Study Notes: Binder Edits Against an ASCH Domain-Containing Protein

The target is an ASCH domain-containing protein from an unclassified member of the Verrucomicrobiota.

Target sequence, numbered from 1: MMNKFKSMAIEGYVKNKYPQYFQDGAFSVELNTEAGACRVSATLAGEVAPVAVDVKKYRVVSEGSEKFLEVAEVESDRPWLSAMLRDHLAGRRIPVPSIVAAMLEG

Starting binder, a nanobody, also numbered straight through from 1: EVQLVESGGGLVQAGGSLRLFCAASGFTSSDYNMAWLRQAPGKRREWVALIFIEGKAYYADSVKDRFTISRDNAKNTVSLQMNSLKPEDTAIYFCARLEDFLPDLWGQGTQVTVSS

The predicted pose of the binder on its target:
């Protein structure tokens, strides 16, 4: 229930911030902040086939006023994308705006 | 002005090889993750290969072990070596620059046609 409103807010923020990637394309986020998990589904501009990414475990980390998303476990519906995400996303801290961090923290 | 221009496409018989080139201008390609995508008739674009700034490459399962993405930083180009081509590889091939894992610049594409 609360996650649904947070998901819609994050979706709106991303679509408004990056319209060049998501112009009328599907971008959806399904949050489970209690589990520290989310699923991202996106269709990018340029008629790119949709992909889905499952963040199996994340947390929000603060350093002073800066907020970061730390992804511990990730996979995709595409095996090659799962391998790439594990190599380049898992274990990294990705800067996020404070408003997005608040929604991810639950 | 920034742009990507693909070349090297053509007609080839099944089992043959082609090498595609992507020339970058207006920016340094080695500062970005780069990708090849392709679009077969009546289908959406699909990912073919990615190469990260540090040189690690990833391939769609359908092309793994047949295609190789590589960089030539001196020529500011990215290339795609395509071996053991199949009719299913017939498509327009597009080069893309990635920003934050997302394509933010596309070339116009080069046609690859693989005949039986």
């Amino acid at each position: 229930m609360m996650n649904k409103f947070k998901s819609m807010a994050i979706e709106g923020y991303v679509k408004n911030k990056y319209p060049q990637y998501f112009q009328d394309g599907a971008f959806s986020v399904e949050l489970n902040t209690e589990a520290g998990a989310c699923r991202v589904s996106a269709t990018l501009a340029g008629e790119v086939a949709p992909v889905a990414v499952d963040v199996k475990k994340y947390r929000v980390v603060s350093e002073g006023s800066e907020k970061f998303l730390e992804v511990a476990e990730v996979e995709s519906d595409r095996p090659w994308l799962s391998a790439m995400l594990r190599d380049h996303l898992a274990g990294r801290r990705i800067p996020v705006p404070s408003i997005v961090a608040a929604m991810l923290e639950g | 002005e920034v742009q990507l221009v693909e070349s090297g496409g053509g007609l080839v018989q099944a089992g043959g090889s082609l090498r595609l080139f992507c020339a970058a201008s207006g920016f340094t390609s080695s500062d970005y993750n780069m990708a090849w995508l392709r679009q077969a008739p009546g289908k959406r674009r699909e990912w073919v290969a990615l190469i990260f700034i540090e040189g690690k490459a990833y391939y769609a399962d359908s092309v793994k072990d047949r295609f190789t993405i590589s960089r030539d930083n001196a020529k500011n180009t990215v290339s795609l070596q395509m071996n053991s081509l199949k009719p299913e590889d017939t498509a327009i091939y597009f080069c893309a620059r990635l920003e934050d894992f997302l394509p933010d610049l596309w070339g116009q594409g080069t046609q690859v046609t693989v005949s039986s």

Every structure and every outcome below is computed; no laboratory measurement of affinity supports any of them.

Trial 1. Problem: Position 52 lies in the binder's CDR2. Would you expect F52H to help this binder engage the target? Solution: No, it is predicted to hinder engagement badly, and the parent sequence stands. F52 packs against the target's M84 and H88. With H52 the model finds no dependable placement, so no new contacts can be read. Histidine is smaller and more polar than phenylalanine, which probably suits the M84 side of this site poorly.

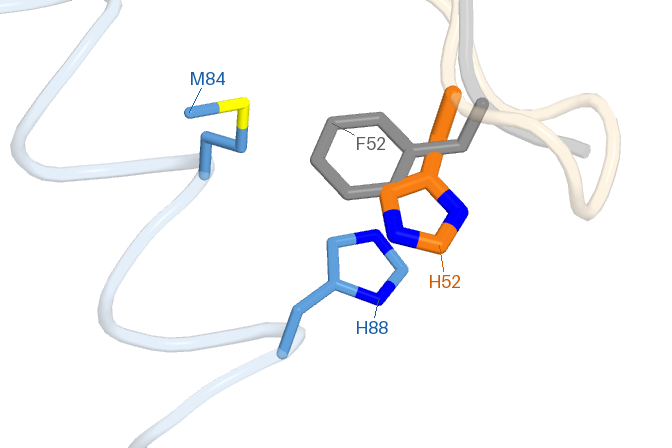
Close-up of F52H near target residues M84 and H88, with the old side chain in gray, the new one in orange and the target's residues in blue. In every panel, a dashed line is a polar contact in that particular model; some don't hold up in repeat predictions, and the text doesn't count them.

Trial 2. Problem: One edit is in CDR2, the other in CDR3. True or false: relative to the parent sequence, F52G + D104F would favor binding to the target. Solution: False; the pair is predicted to disfavor binding strongly, and the parent sequence is kept. F52 packs on the target's M84 and H88, and D104 on its Y21. Neither new residue is placed reliably. Glycine has no side chain to replace the phenylalanine ring, a likely part of the loss, but D104F is not tested separately.

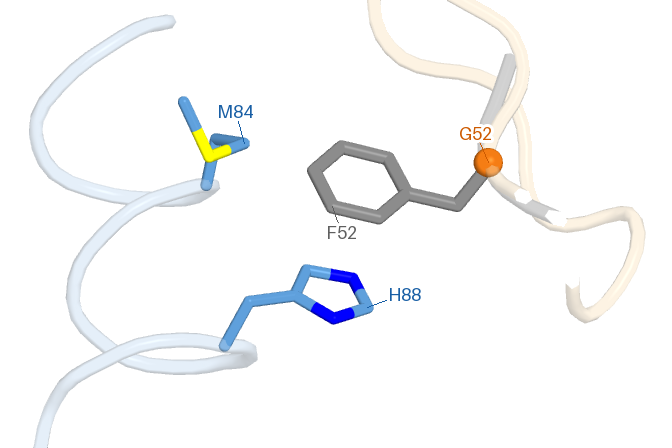
Close-up of F52G, laid onto the earlier design's pose, near target residues M84 and H88.

Trial 3. Problem: Position 57 is also in CDR2. Does A57T disrupt the binder's association with the target? Solution: No, association is predicted to be promoted, and T57 joins the parent sequence. The contacts do not say why. Neither A57 nor T57 holds a steady contact with the target, and elsewhere the binder's P103 loses its packing on the target's L44.

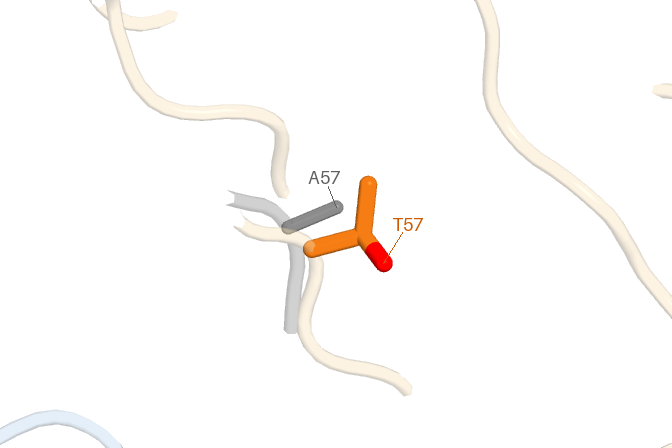
Close-up of A57T, with no target residue near enough to be drawn.

Trial 4. Problem: Say we engineer E99D + F101L into CDR3 of the binder. Gain, loss, or no real change in binding? Solution: A predicted loss, so the parent sequence stays as it was. E99 only grazes the target's Y21, while D99 forms a hydrogen bond to it. F101 packs on M84 and H88, but L101 keeps only M84. Losing the aromatic ring beside H88 may outweigh the new hydrogen bond, though the pair cannot show which edit is responsible.

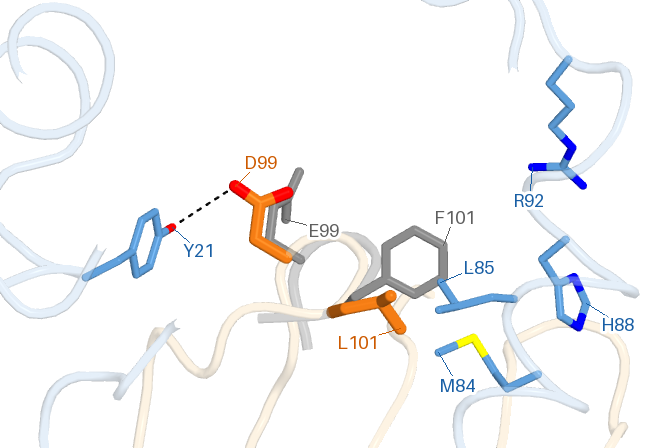
Close-up of E99D + F101L near target residues Y21, M84, L85, H88 and R92.

Trial 5. Problem: Position 56 is in CDR2 and position 102 in CDR3. Does K56Y + L102M weaken the interaction between the binder and the target? Solution: Yes, it is predicted to weaken it greatly, and the parent sequence is retained. K56 forms a salt bridge with the target's D87, and L102 packs on Y21 and L44. The model does not settle either replacement. Tyrosine lacks lysine's positive charge, so losing the partner for D87 is a plausible cause, but L102M may contribute too.

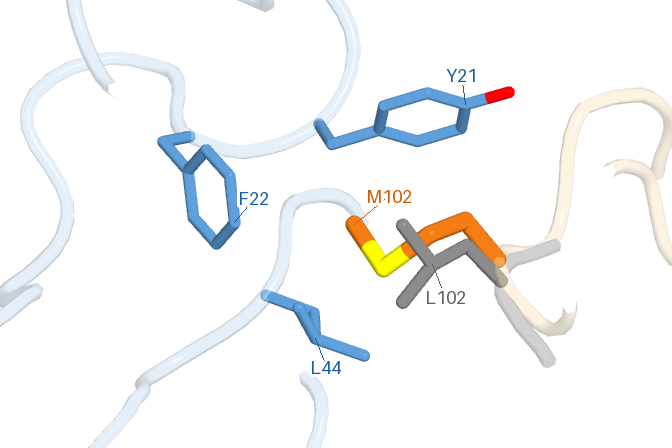
Close-up of L102M, laid onto the earlier design's pose, near target residues Y21, F22 and L44.

Trial 6. Problem: Both edits fall in CDR2. Would the binder bind better or worse after E54D + Y59F? Solution: Better, by prediction, and both edits enter the parent sequence. The contacts give a mixed account. E54 has a hydrogen bond to the target's H88 that the shorter D54 does not keep, leaving only a light touch. Position 59 grazes W80 before and after. Meanwhile K56 adds packing on D87, which may help, but the contributions of the two edits cannot be separated.

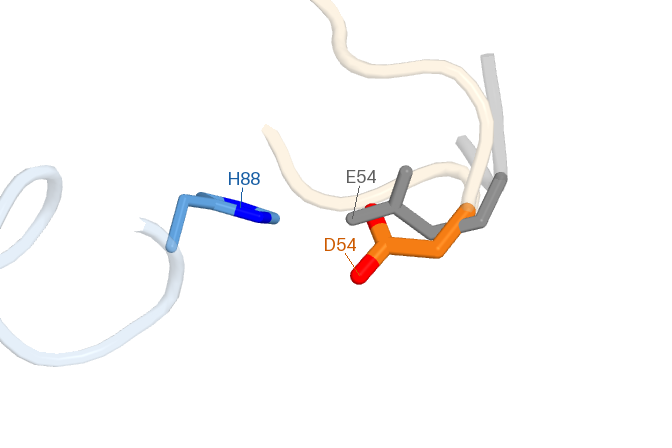
Close-up of E54D near target residue H88.

Trial 7. Problem: One edit is in CDR2 and one in CDR3. Would you expect Y58L + L102E to help this binder engage the target? Solution: No, it is expected to hinder engagement severely, and the parent sequence remains. Y58 packs on the target's A83, M84, D87 and H88 and hydrogen-bonds to D87 and H88; L102 packs on Y21 and L44. Neither substitute has a trustworthy placement. Leucine cannot make tyrosine's side-chain hydrogen bonds, and glutamate puts a charge where a nonpolar side chain was, so either edit could be at fault.

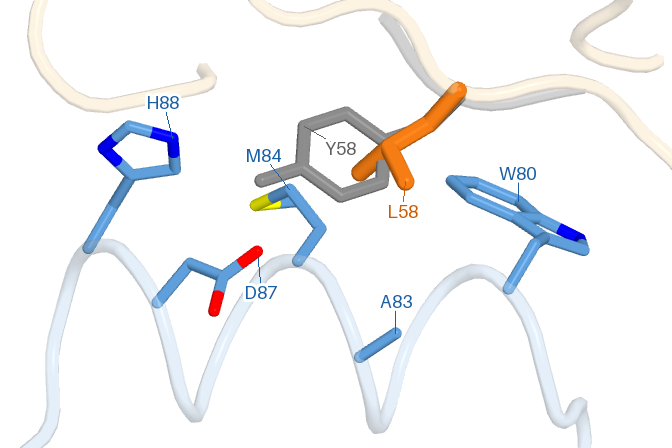
Close-up of Y58L, laid onto the earlier design's pose, near target residues W80, A83, M84, D87 and H88.

Trial 8. Problem: Positions 54 and 59 of CDR2 change again. True or false: relative to the parent sequence, D54P + F59D would favor binding to the target. Solution: False; it is predicted to disfavor binding, and the parent sequence is unchanged. P54 gives up D54's slight contact with H88, while D59 touches W80 as lightly as F59 did. The larger changes are elsewhere: R44 loses its hydrogen bond to the backbone of V48, and K56 loses its packing on D87. These losses may explain the result, but not which edit causes them.

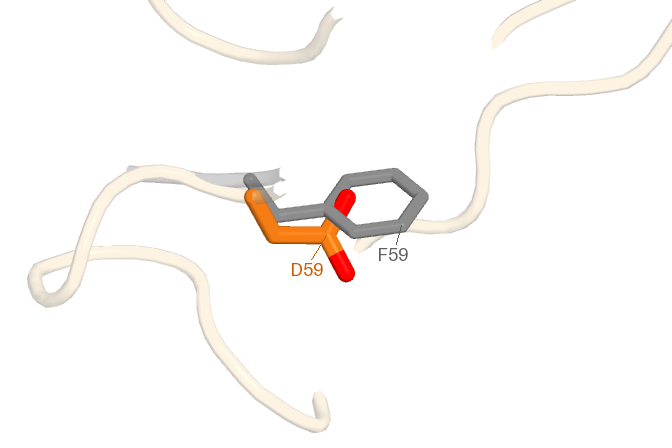
Close-up of F59D, with no target residue near enough to be drawn.

Trial 9. Problem: Two aromatic residues of CDR2 are edited together. Does F52L + Y58F disrupt the binder's association with the target? Solution: Yes, association is predicted to be heavily disrupted, and the parent sequence holds. F52 packs on M84 and H88; Y58 packs on A83, M84, D87 and H88 and hydrogen-bonds to the last two. Neither L52 nor F58 is modelled with confidence. One edit removes a ring and the other a hydroxyl, and either loss could matter.

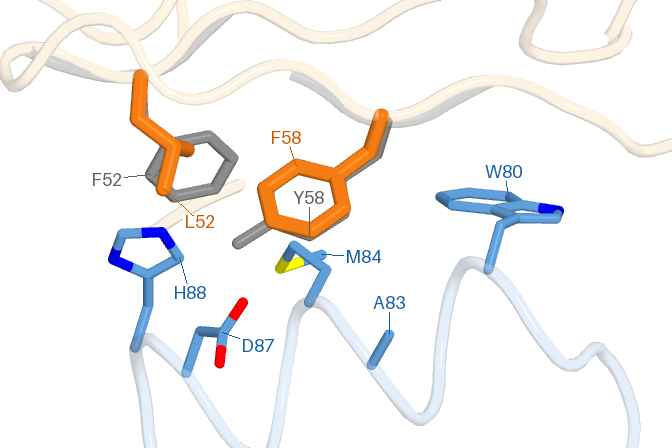
Close-up of F52L + Y58F, laid onto the earlier design's pose, near target residues W80, A83, M84, D87 and H88.

Trial 10. Problem: Position 34 is in CDR1, and the second edit returns position 57 to its starting residue. Say we engineer M34R + T57A into the binder. Gain, loss, or no real change in binding? Solution: No real change is predicted, and the parent sequence keeps M34 and T57. None of the old or new residues holds a steady contact with the target, which fits a neutral result. Whether the two edits offset each other is unknown.

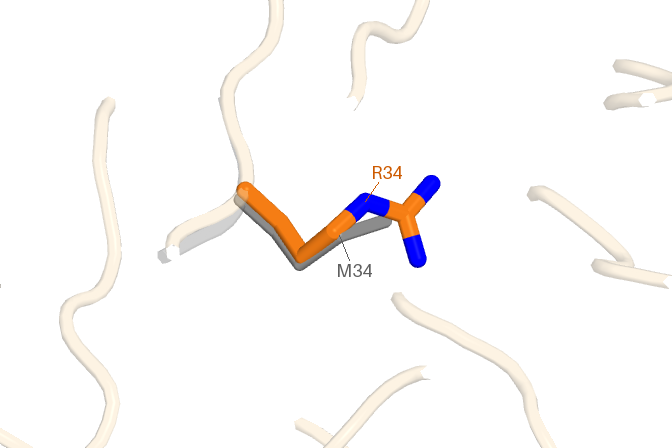
Close-up of M34R, with no target residue near enough to be drawn.

Trial 11. Problem: These edits are neighbors in CDR3. Does L102P + P103Y weaken the interaction between the binder and the target? Solution: Yes, the predicted weakening is large, and the parent sequence stands. L102 packs on the target's Y21 and L44, which P103 only brushes. The model cannot place the new pair securely. Proline is more rigid than leucine and may disturb the loop, though P103Y could share the blame.

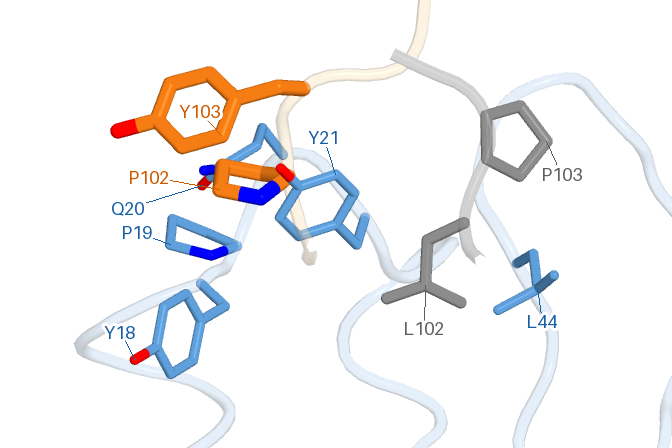
Close-up of L102P + P103Y, laid onto the earlier design's pose, near target residues Y18, P19, Q20, Y21 and L44.

Trial 12. Problem: Position 58 in CDR2 is now edited alone. Would the binder bind better or worse after Y58F? Solution: Much worse, by prediction, so Y58 stays in the parent sequence. Y58 packs on A83, M84, D87 and H88 and hydrogen-bonds to D87 and H88. F58 is not placed reliably. Phenylalanine keeps the ring and lacks only the hydroxyl, so the lost hydrogen bonding is the likely reason.

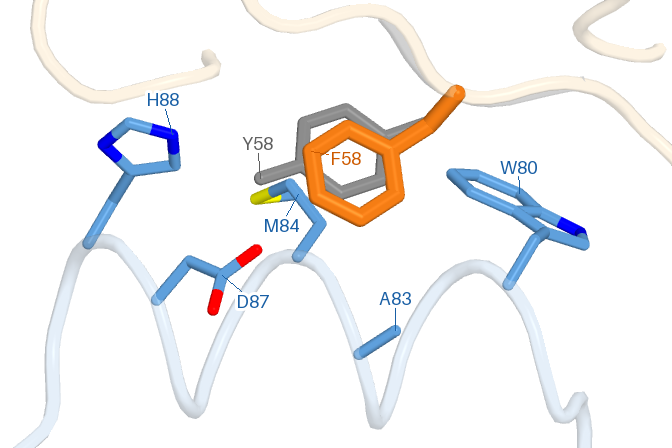
Close-up of Y58F, laid onto the earlier design's pose, near target residues W80, A83, M84, D87 and H88.

Trial 13. Problem: Both edits are in CDR2. Would you expect F52Y + Y58N to help this binder engage the target? Solution: No, it is predicted to hinder engagement strongly, and the parent sequence is kept. The packing of F52 on M84 and H88, and Y58's packing and hydrogen bonds around D87 and H88, have no dependable replacement in the model. Asparagine is polar but has no ring to pack, a probable part of the problem; the effect of F52Y remains hidden.

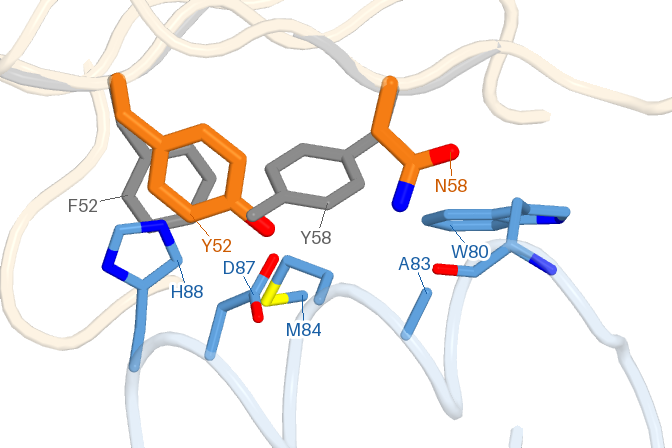
Close-up of F52Y + Y58N, laid onto the earlier design's pose, near target residues W80, A83, M84, D87 and H88.

Trial 14. Problem: Two adjacent acidic residues of CDR3 are edited. True or false: relative to the parent sequence, E99A + D100E would favor binding to the target. Solution: True, by prediction, and both edits join the parent sequence. E99 merely grazes the target's Y21, whereas A99 packs on it. The salt bridge with R92 is kept as D100 becomes E100, and D61 gains packing on P79. A small nonpolar side chain may suit Y21 better than a charged one, though the edits are not separated.

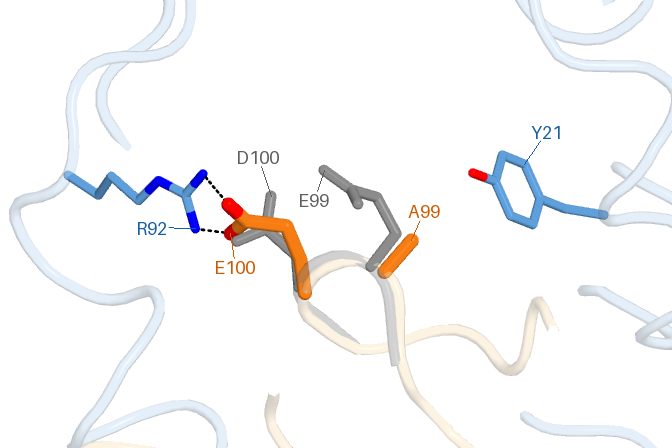
Close-up of E99A + D100E near target residues Y21 and R92.

Trial 15. Problem: Position 58 is edited alone once more. Does Y58Q disrupt the binder's association with the target? Solution: Yes, association is predicted to be severely disrupted, and the parent sequence retains Y58. That tyrosine packs on A83, M84, D87 and H88 and hydrogen-bonds to D87 and H88, while Q58 has no reliable placement. Glutamine can form hydrogen bonds but lacks an aromatic ring, so polarity alone is probably not enough here.

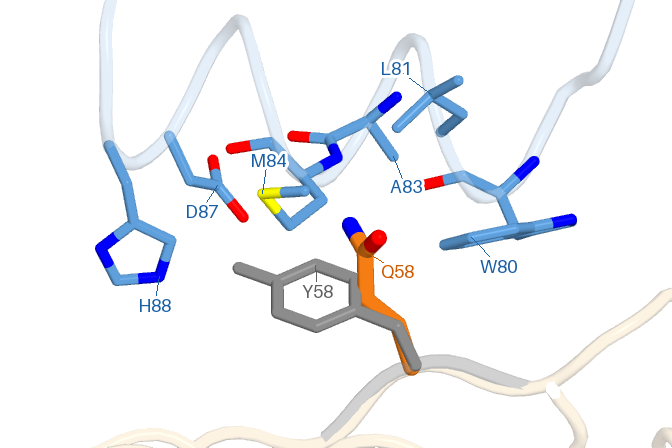
Close-up of Y58Q, laid onto the earlier design's pose, near target residues W80, L81, A83, M84, D87 and H88.

Trial 16. Problem: Say we engineer F101I into CDR3 of the binder. Gain, loss, or no real change in binding? Solution: A predicted loss, leaving F101 in the parent sequence. F101 packs on the target's M84, H88 and L89; I101 reaches only M84. Isoleucine is nonpolar but smaller and has no ring, so the narrower contact may be part of the reason.

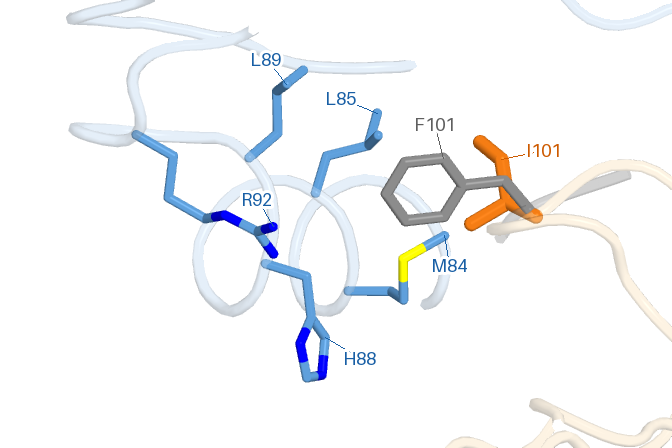
Close-up of F101I near target residues M84, L85, H88, L89 and R92.

Trial 17. Problem: Two neighboring CDR3 residues change. Does E100D + F101L weaken the interaction between the binder and the target? Solution: No, the interaction is predicted to be essentially unaffected, and the parent sequence is not replaced. D100 keeps the salt bridge with R92, as expected of another acid. L101 packs only on M84, without F101's contacts to H88 and L89. That narrowing has no visible cost here, so contacts at position 101 do not by themselves settle the outcome.

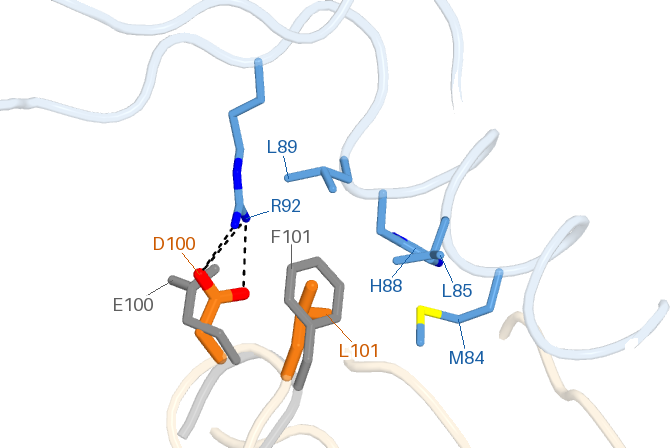
Close-up of E100D + F101L near target residues M84, L85, H88, L89 and R92.

Trial 18. Problem: One edit is in CDR2, the other in CDR3. Would the binder bind better or worse after F52Y + F101D? Solution: Far worse, by prediction, and the parent sequence stands. F52 packs on M84 and H88, and F101 on M84, H88 and L89. Neither Y52 nor D101 is confidently positioned. A charged aspartate is a poor match for nonpolar M84 and L89, which may explain much of the loss, but F52Y is again untested by itself.

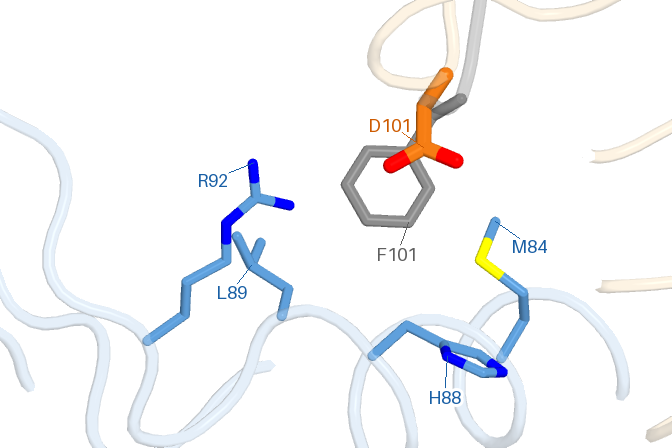
Close-up of F101D, laid onto the earlier design's pose, near target residues M84, H88, L89 and R92.

Trial 19. Problem: Position 52 in CDR2 is edited alone. Would you expect F52L to help this binder engage the target? Solution: No, it is predicted to hinder engagement greatly, and F52 stays in the parent sequence. F52 packs on M84 and H88, and the model offers no dependable position for L52. Leucine is nonpolar but not aromatic, so the ring itself probably matters here.

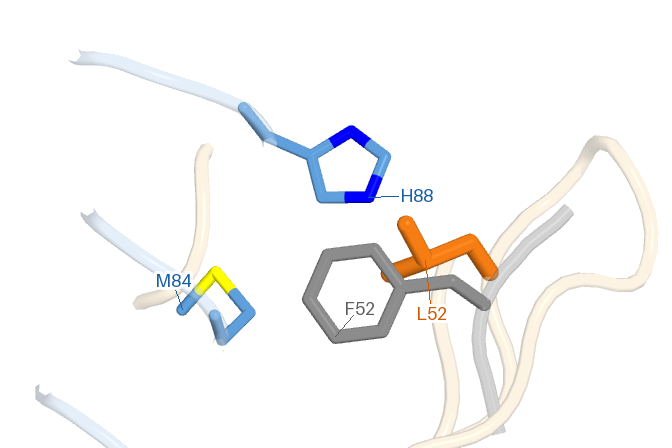
Close-up of F52L near target residues M84 and H88.

The best design overall is the parent sequence left after trial 14. It carries E54D, A57T, Y59F, E99A and D100E, and is predicted to bind far better than the starting binder.

Final binder sequence: EVQLVESGGGLVQAGGSLRLFCAASGFTSSDYNMAWLRQAPGKRREWVALIFIDGKTYFADSVKDRFTISRDNAKNTVSLQMNSLKPEDTAIYFCARLAEFLPDLWGQGTQVTVSS

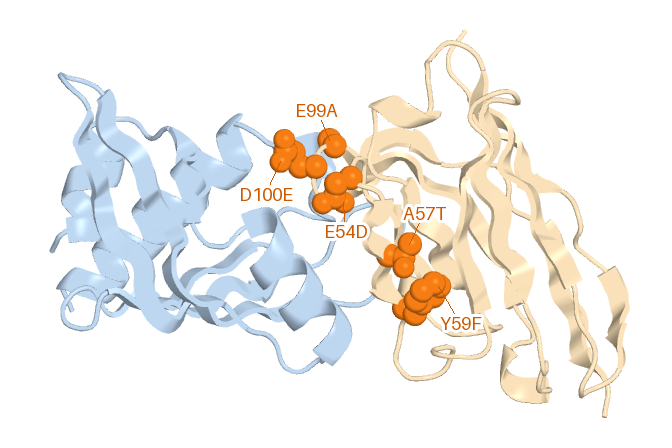
The whole final complex, with the target in pale blue, the binder in pale orange, and the side chains that differ from the start as orange spheres.

What does this target want from a binder? The predictions favor an aromatic anchor on the helix holding M84, D87 and H88. Position 52 wants phenylalanine: histidine and leucine each fail alone, glycine fails in a pair, and tyrosine is tried only alongside other edits. Position 58 wants tyrosine, with both ring and hydroxyl, since phenylalanine and glutamine each fail alone. Position 101 favors a nonpolar side chain, best kept as phenylalanine; isoleucine is worse, leucine gives mixed results in pairs, and aspartate appears only in a pair that fares very badly.

Around that anchor, charge should match charge. An acid at position 100 pairs with the target's R92, and either aspartate or glutamate serves. Lysine at 56 faces D87 and is best left alone, though its one replacement came with another edit. Leucine at 102 packs on Y21 and L44; methionine, glutamate and proline there all belong to failing pairs, so caution is wiser than certainty. Alanine at 99 looks suitable beside Y21.

Positions 54, 57 and 59 touch the target little, yet edits there accompany predicted gains that the contacts do not fully explain. Proline at 54 with aspartate at 59 is a pairing to avoid. Finally, L37, Q39, R44, R45, W47 and W106 in the framework contact the target's loop from G46 to A49. None of them is edited here, so keeping them is a sensible default rather than a tested lesson.